The target is a blue (type 1) copper domain-containing protein from Burkholderiales.

Target sequence: MRFDPPDLTVARGDHVVWINKDLFPHTATSDAKAFDSRDIAPDASWSHVVRETGRYMYSCTLHPTMHAVLNVR

Starting antibody Fv, numbered sequentially along each chain: VH: QVQLVQSGAEVKKPGASVKVSCKASGYTFNYFYIHWVRQAPGQGLEWMGYIRMYNGETNYHQNFKDRVTMTRDTSISTAYMELSRLRSDDTAVYYCARTESFFVTTGGFPPWGQGTTVTVSS VL: DIVMSQSPSSLSASVGDRVTITCKSSQSLSDSNGNHNFLAWYQQKPGKSPKLLIYWAIFRASGVPDRFSGSGSGTDFTLTISSLQPEDFATYYCQQFRNGYTFGQGTKLEIK

Structure prediction before any mutation:
């Protein structure tokens, strides 16, 4: 179980979609609390738009080894 | 800038093979997929398959499965598509395009290569 | 394969017209909770690579003018150009990425 890609670069205003292809729920939760999907059920999705540039570290709160980075330019 | 730069035009005889390259820059090559899409003259877009840069895993459309091979060389950030046993109806422009994975994505094919014309004639 | 059918195959229109192009899929393109549809729209001009216009059925790609919009869900999708400009005469393709990858046959938009 991991975020793929673990490092994604987008532009400000892009809609980023998280799709859970696993059989378990996941979250996409920013360390700095800039975003939190809450539970994303299997075969479900959640999207977010980041309007400020920056490097956003995030993780799944249900699986402590799942980490990733969203870079917003 | 994300860029995909493809190799030059090819002219081939029926029965030969062609290998088209797609050199990527401006991003971490190994995190993404490269798709190959072709377009015969005056026709629509036809998806041929993809290769995952991380591990070389491929997924080919059934129409090409017996004749296509997709590879990559991560040391030079380059993907390749080889089509064997060429026929005249393989004459087309061949494009590479990049996607993210299916887990975290902006969706669609935002960058495309410039295309490589392959002409198959006697 | 999920079959993608575009309508019309071609049309003629004038600068300033409102244009709609439809795309139907043989299977639903929605995720399990109905939030997003696995569909993209592309514009292609002669001799050029396709350009992404719309992703996830409704989101406009960066740099795409506001006159382009996507709508629909499930199996029925529409691309709308609200006021046609001279640079919009091109061929338009829908594409599903729910299961495999399939393009519609294209819609050629010509100047009247």
């Amino acid at each position: 179980m991991r975020f793929d890609p673990p490092d994604l670069t987008v532009a400000r205003g892009d809609h980023v979609v998280w799709i859970n292809k696993d059989l378990f729920p996941h979250t996409a939760t920013s360390d700095a609390k800039a975003f939190d999907s809450r539970d994303i059920a299997p075969d479900a999705s959640w999207s977010h738009v980041v309007r400020e540039t920056g490097r956003y570290m995030y993780s799944c709160t249900l699986h402590p080894t799942m980490h990733a980075v969203l870079n917003v330019r | 800038q994300v860029q995909l730069v493809q190799s030059g035009a090819e002219v081939k005889k029926p029965g030969a093979s062609v290998k088209v390259s797609c050199k990527a820059s401006g991003y971490t090559f190994n995190y993404f997929y490269i798709h190959w899409v072709r377009q015969a003259p005056g026709q629509g877009l036809e998806w041929m398959g993809y290769i995952r840069m991380y591990n070389g895993e491929t997924n080919y459309h059934q129409n090409f499965k017996d004749r296509v091979t997709m590879t990559r060389d991560t040391s030079i950030s380059t993907a390749y598509m080889e089509l064997s046993r060429l026929r005249s109806d393989d004459t087309a422009v061949y494009y590479c395009a990049r996607t993210e994975s299916f887990f975290v994505t902006t969706g669609g094919f935002p960058p495309w290569g410039q295309g490589t014309t392959v002409t198959v004639s006697s | 394969d999920i079959v993608m059918s575009q309508s019309p195959s071609s049309l003629s229109a004038s600068v300033g017209d409102r244009v709609t192009i439809t795309c139907k899929s043989s299977q639903s393109l929605s995720d399990s909770n109905g939030n997003h549809n696995f569909l993209a729209w592309y514009q292609q001009k002669p001799g050029k690579s396709p350009k992404l216009l719309i992703y996830w059925a409704i989101f406009r790609a960066s740099g795409v003018p506001d006159r382009f919009s996507g709508s629909g869900s499930g199996t029925d999708f529409t691309l709308t150009i609200s006021s046609l400009q001279p640079e919009d005469f091109a061929t338009y393709y829908c594409q599903q990425f729910r299961n495999g990858y399939t393009f519609g046959q294209g819609t050629k938009l010509e100047i009247k």

Every structure and binding outcome here comes from a computational prediction, not from measurement.

## Step 1: VL D31L

The mutation VL D31L ranks worse than the starting design, which remains the baseline. In CDR-L1, the aspartate hydrogen bonds to the side chain and backbone of target S45. Leucine cannot do this and rests against target D43 and A44 instead, while the hydrogen bonds of neighbouring VL S32 rearrange. The new packing seems a poor trade for a polar link.

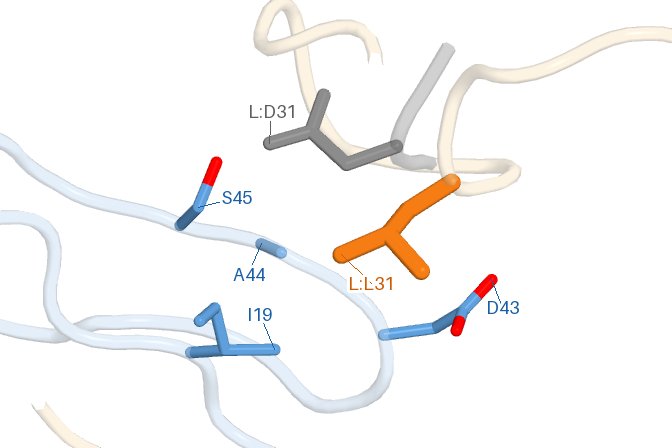
VL D31L near target D43, A44 and S45, with the old side chain in gray, the new one in orange and target residues in blue. Each close-up shows one of several predicted models, with close polar atoms joined by dashes; the description keeps to bonds found in a majority of the models.

## Step 2: VH F103K

VH F103K leaves predicted binding about the same and is not kept. Like phenylalanine, lysine at this CDR-H3 position lies against target D4 and makes a backbone hydrogen bond with target I19, although VH F32 loses touch with target L8. An aromatic ring is apparently optional here.

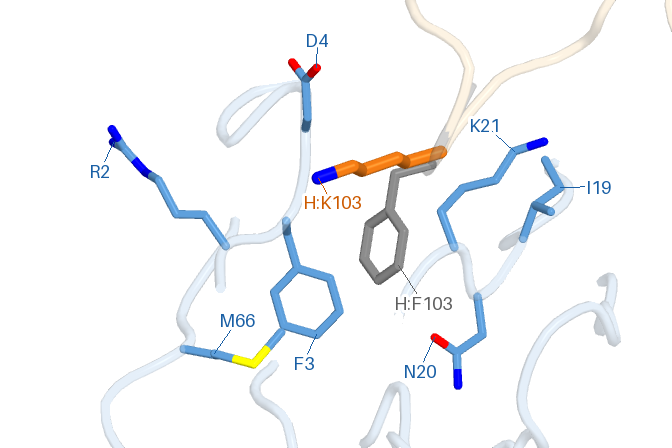
VH F103K beside target R2, F3, D4 and I19.

## Step 3: VH Y54L, S101L, F102V and VL F59A

Combining VH Y54L, S101L and F102V with VL F59A gives a poorer predicted binder, so the baseline stands. Beforehand, VH S101 hydrogen bonds to the backbone of target D4 and VL F59 leans on target H15, while VH Y54 and F102 only graze target R2 and I19, respectively. The mutant cannot be placed reliably on the target. Losing the serine hydroxyl or the VL ring could matter, but no single mutation can be blamed.

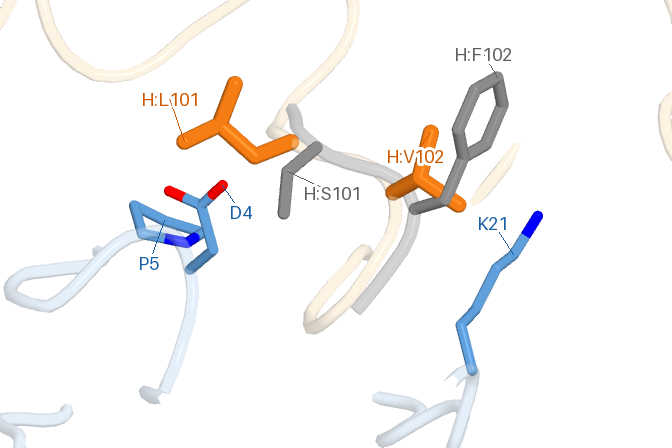
VH S101L and F102V with target D4, P5 and K21.

## Step 4: VH E100P

VH E100P is predicted to be harmless, but brings no gain and is set aside. The CDR-H3 glutamate sits against L8, on a target strand. Proline makes no lasting contact, and VH V104 picks up target L8, which may compensate.

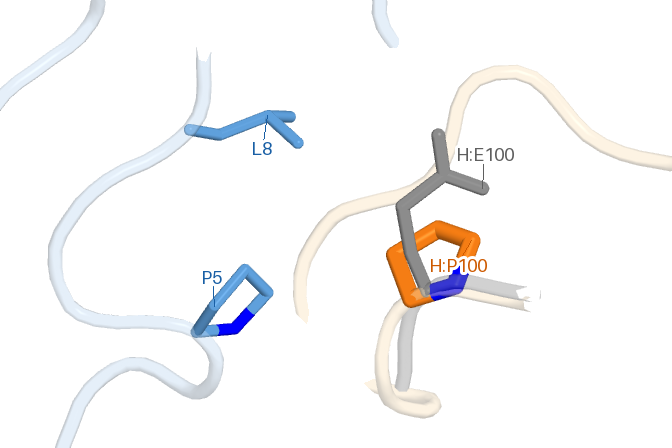
VH E100P near target P5 and L8.

## Step 5: VH S101Y and VL D31Q, S32H, Y55S

With VH S101Y and VL D31Q, S32H and Y55S together, predicted binding is weaker, and all are dropped. Each original side chain hydrogen bonds to the target's backbone: VH S101 at D4, VL D31 at S45, VL S32 along P42 to A44, and the framework residue VL Y55 at H15.

Those bonds disappear. VL Q31 still reaches the side chain of target S45, and VH Y101 and VL H32 stay in contact, but VL S55 has no steady partner. The lost bonds are a plausible cause, though their effects cannot be separated.

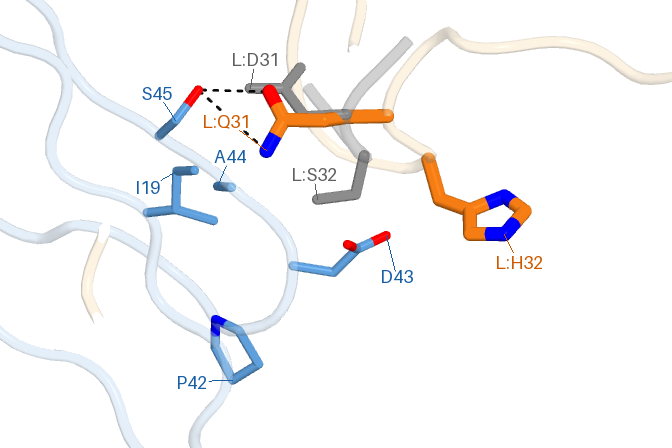
VL D31Q and S32H alongside target P42, D43, A44 and S45.

## Step 6: VL D31S

VL D31S ranks level with the baseline, so aspartate stays. Serine keeps the hydrogen bond to the side chain of target S45, and VL N33 takes over the bond to its backbone. Set beside the leucine result, this suggests that a small polar side chain matters more than a negative charge.

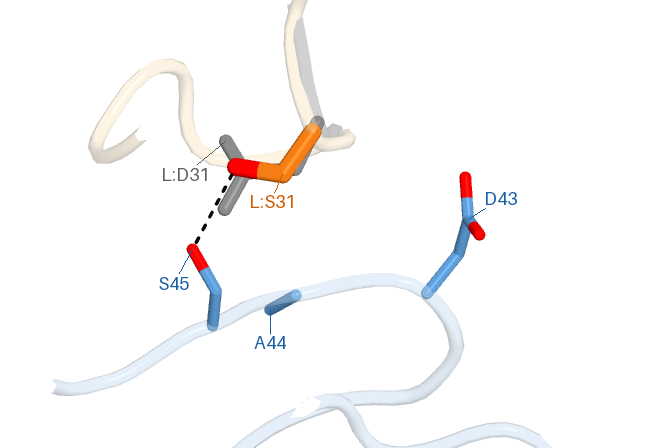
VL D31S next to target D43, A44 and S45.

## Step 7: VH F103V

VH F103V is predicted to be harmful and is discarded. Valine preserves both the packing against target D4 and the backbone bond with target I19. VH F32 lets go of target L8, but that also happens with the harmless lysine, so the contacts do not explain the result. Perhaps a short, beta-branched side chain fits this spot less well than a longer one.

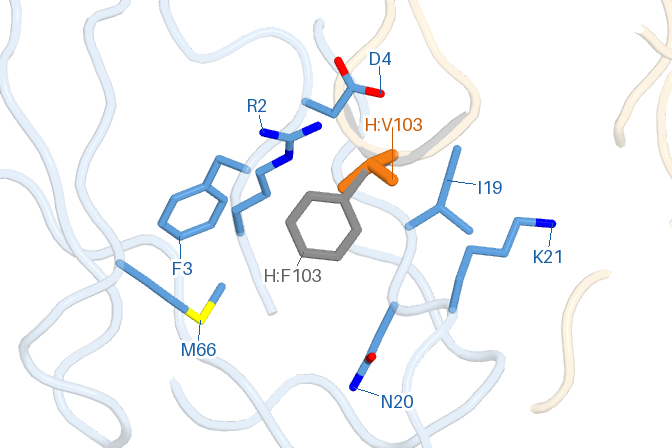
VH F103V among target R2, F3, D4 and I19.

## Step 8: VH F32P

Predicted binding hardly moves with VH F32P, and the baseline is unchanged. The CDR-H1 phenylalanine touches target L8, whereas proline has no consistent contact. As in step 4, VH V104 comes into contact with target L8, possibly covering the loss.

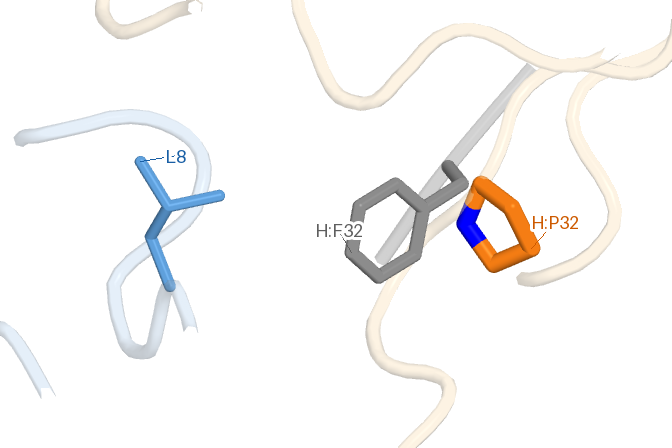
VH F32P and target L8.

## Step 9: VH V104M

VH V104M ranks about the same and is not adopted. Valine shares a backbone hydrogen bond with target D4 and nestles against target D4 and W18. Methionine only brushes target V17 and W18, while VH F102 gains contact with target K21. That gain may offset the losses, but the contacts alone would suggest a drop.

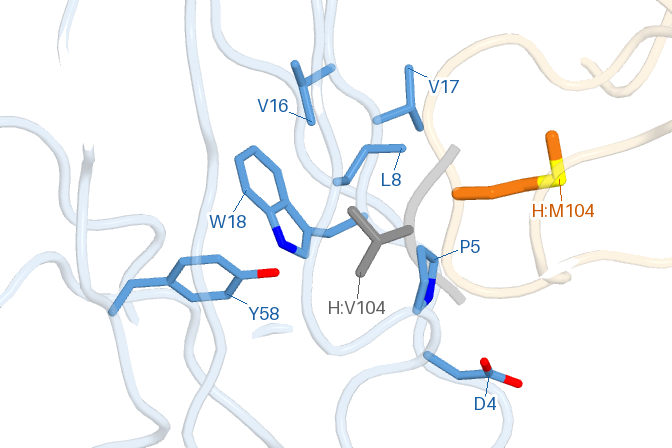
VH V104M with target D4, L8, V17 and W18.

## Step 10: VL S32T

VL S32T makes a poorer predicted binder, so serine stays. The serine hydrogen bonds to the backbone of the target loop at P42, D43 and A44. Threonine holds on to target D43 alone. Its extra methyl group probably makes it harder to position the hydroxyl in this turn.

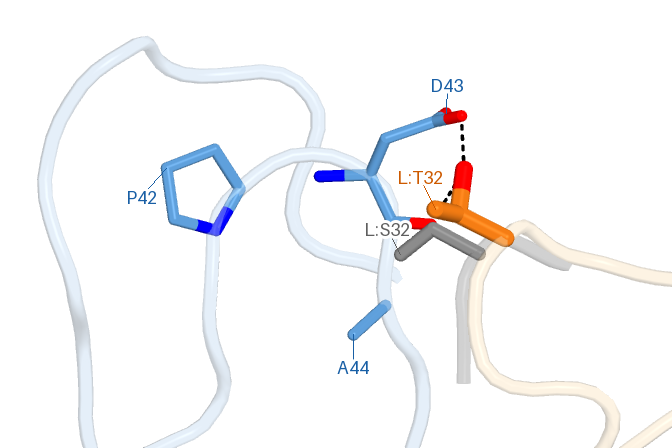
VL S32T at target P42, D43 and A44.

## Step 11: VH E100L

VH E100L is neutral for predicted binding and is left behind. Leucine meets target L8 as glutamate does, while VH F32 loses its own contact there. A more hydrophobic partner for target L8 seems to offer no net benefit at this position.

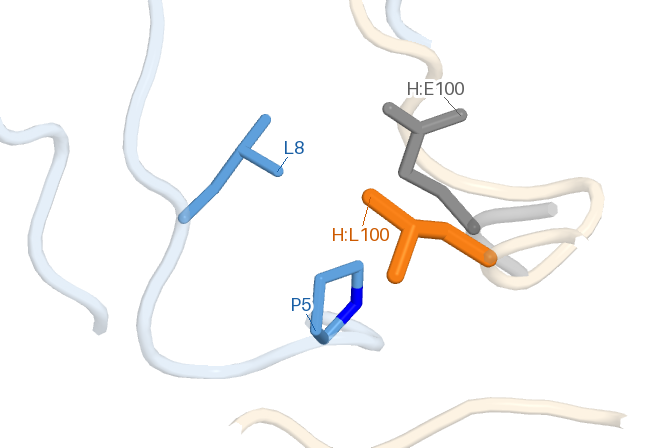
VH E100L beside target P5 and L8.

## Step 12: VL N33F

VL N33F ranks better and becomes the new baseline. Asparagine contacts only target A44, but phenylalanine spans target A41 and A44. Next door, VL S32 trades bonds to the backbone of target P42 and D43 for bonds to the D43 side chain. The alanines offer a small nonpolar surface, and covering it with a ring is a likely source of the gain.

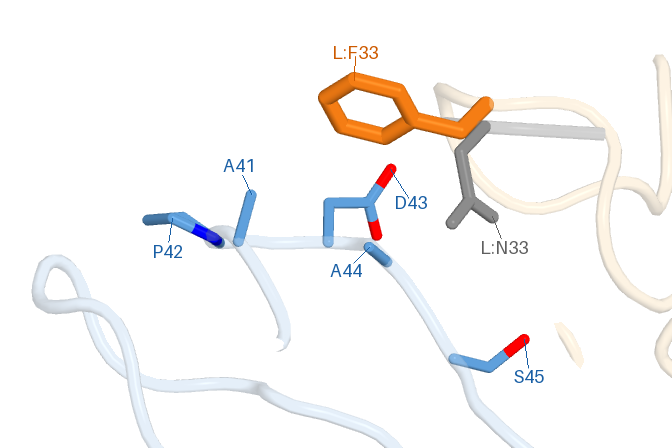
VL N33F near target A41, P42, D43 and A44.

## Step 13: VH T105V, T106V and VL N35K, H36N

Predicted binding is far weaker when VH T105V and T106V and VL N35K and H36N are added to the new baseline, and none is retained. In the baseline, VL H36 lies across target V17, S45, W46 and S47 and hydrogen bonds to both serines, while VL N35 bonds to the backbone of target S45. VH T105 pairs its backbone with target V17, and VH T106 skims target V10 and H15.

No dependable arrangement emerges for the mutant complex. Replacing the well-connected VL H36 is the natural suspect, but that mutation is not tested alone.

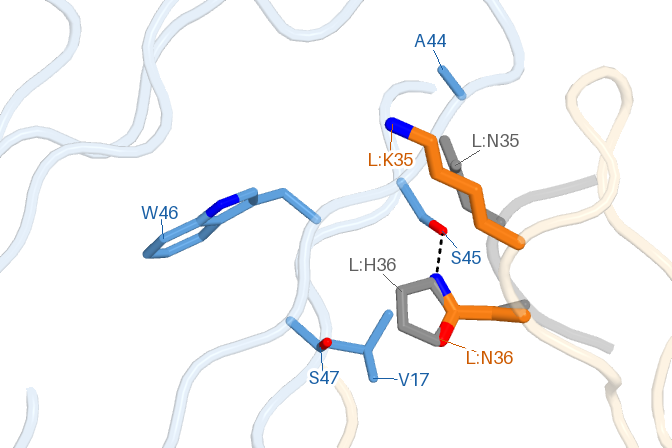
VL H36N and N35K with target V17, S45, W46 and S47.

## Step 14: VH F102M, F103M, T105S and VL F59W

Together, VH F102M, F103M and T105S and VL F59W produce a better predicted binder, and all join VL N33F in the baseline. In CDR-L2, VL W59 keeps the phenylalanine's contact with target H15, adds a hydrogen bond to it and reaches target V17. That fits tryptophan's larger ring and its NH donor.

VH F103, which in the outgoing baseline rests on target F3, I19 and N20, gives way to a methionine lying along target R2, F3 and D4. Its backbone bond to target I19 survives. VH M102 still touches target K21, and VH S105 still pairs with the backbone of target V17. The tryptophan and the shifted packing may both contribute, but the credit belongs to the group.

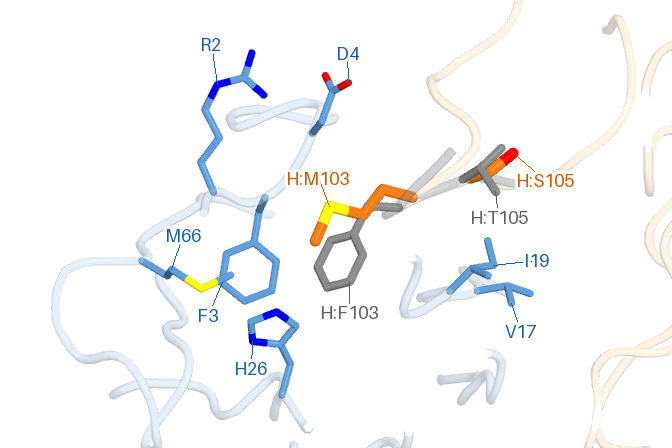
VH F103M and T105S alongside target R2, F3, D4, V17 and I19.

## Step 15: VH E100T

VH E100T is predicted to be helpful and is carried forward. By now the glutamate makes only glancing contact with target L8, as does threonine, so the contacts offer no explanation. Proline and leucine also remove the charge, without benefit on the earlier baseline. An effect on the shape of CDR-H3 is possible, but speculative.

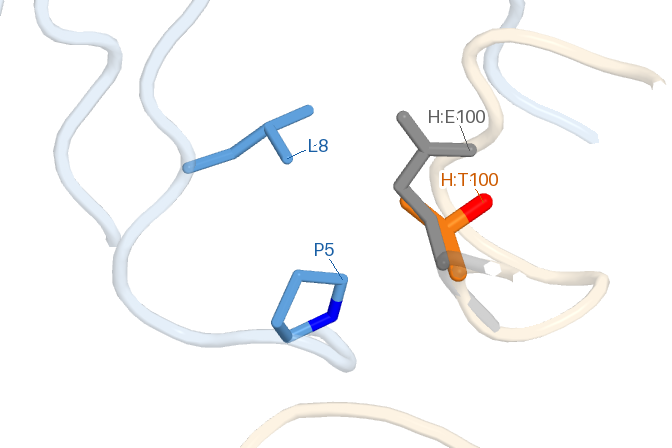
VH E100T next to target P5 and L8.

## Step 16: VL D31R

VL D31R ranks far worse and is rejected. Arginine abandons the aspartate's hydrogen bonds to target S45 and stretches over target I19, K21 and D43. It forms a salt bridge with target D43 but brings its positive charge close to target K21.

Elsewhere, VL S32 loses its backbone pairing with target D43, VL F33 leaves target A41, and VL Y55 loses a hydrogen bond to target H15. The salt bridge apparently cannot pay for the repulsion and the wider disruption.

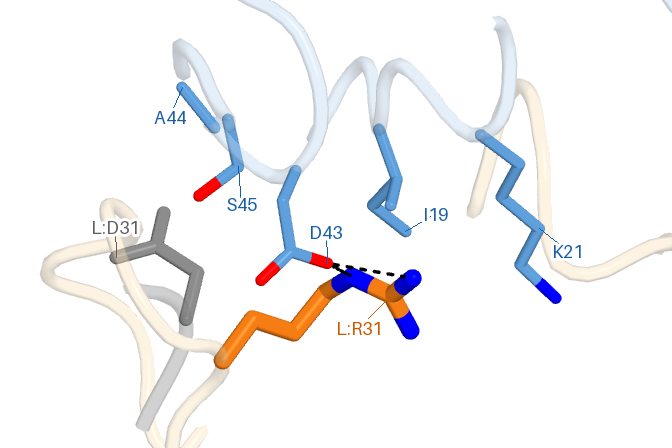
VL D31R among target I19, K21, D43 and S45.

## The resulting design

The best design is the baseline from step 15, which carries VH E100T, F102M, F103M and T105S with VL N33F and F59W. It is a far better predicted binder than the start, and its interface is modelled with confidence.

Final sequence: VH: QVQLVQSGAEVKKPGASVKVSCKASGYTFNYFYIHWVRQAPGQGLEWMGYIRMYNGETNYHQNFKDRVTMTRDTSISTAYMELSRLRSDDTAVYYCARTTSMMVSTGGFPPWGQGTTVTVSS VL: DIVMSQSPSSLSASVGDRVTITCKSSQSLSDSFGNHNFLAWYQQKPGKSPKLLIYWAIWRASGVPDRFSGSGSGTDFTLTISSLQPEDFATYYCQQFRNGYTFGQGTKLEIK

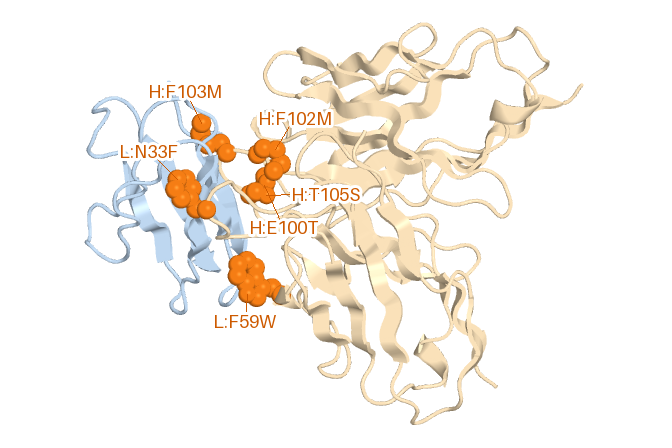
The whole final complex, with the target in pale blue, the binder in pale orange and the side chains that differ from the start as orange spheres.

## What this target wants

The predictions favor a CDR-H3 that pairs with the target's backbone, with VH 103, 104 and 105 meeting target I19, D4 and V17, respectively. VH Y33, R52 and S101 add polar contacts around target D4. Side chains in this loop have some freedom: VH 103 accepts phenylalanine, lysine or methionine, though valine ranks worse. Individual contacts with target L8 look dispensable, and threonine is favored at VH 100 for reasons that remain unclear.

CDR-L1 appears more demanding. The predictions favor a small hydrogen-bonding residue at VL 31 for target S45, serine at VL 32 for the turn around target D43, and phenylalanine at VL 33 over target A41 and A44. The best design also keeps VL N35 and H36 against the target strand from S45 to S47, and places aromatic VL Y55, W56 and W59 along target H15, V17 and I19, although none of these is tested alone.

The changes to avoid, by these predictions, are leucine or arginine at VL 31, even modest extra bulk at VL 32, and sets of mutations that strip away hydrogen bonds to the target's backbone.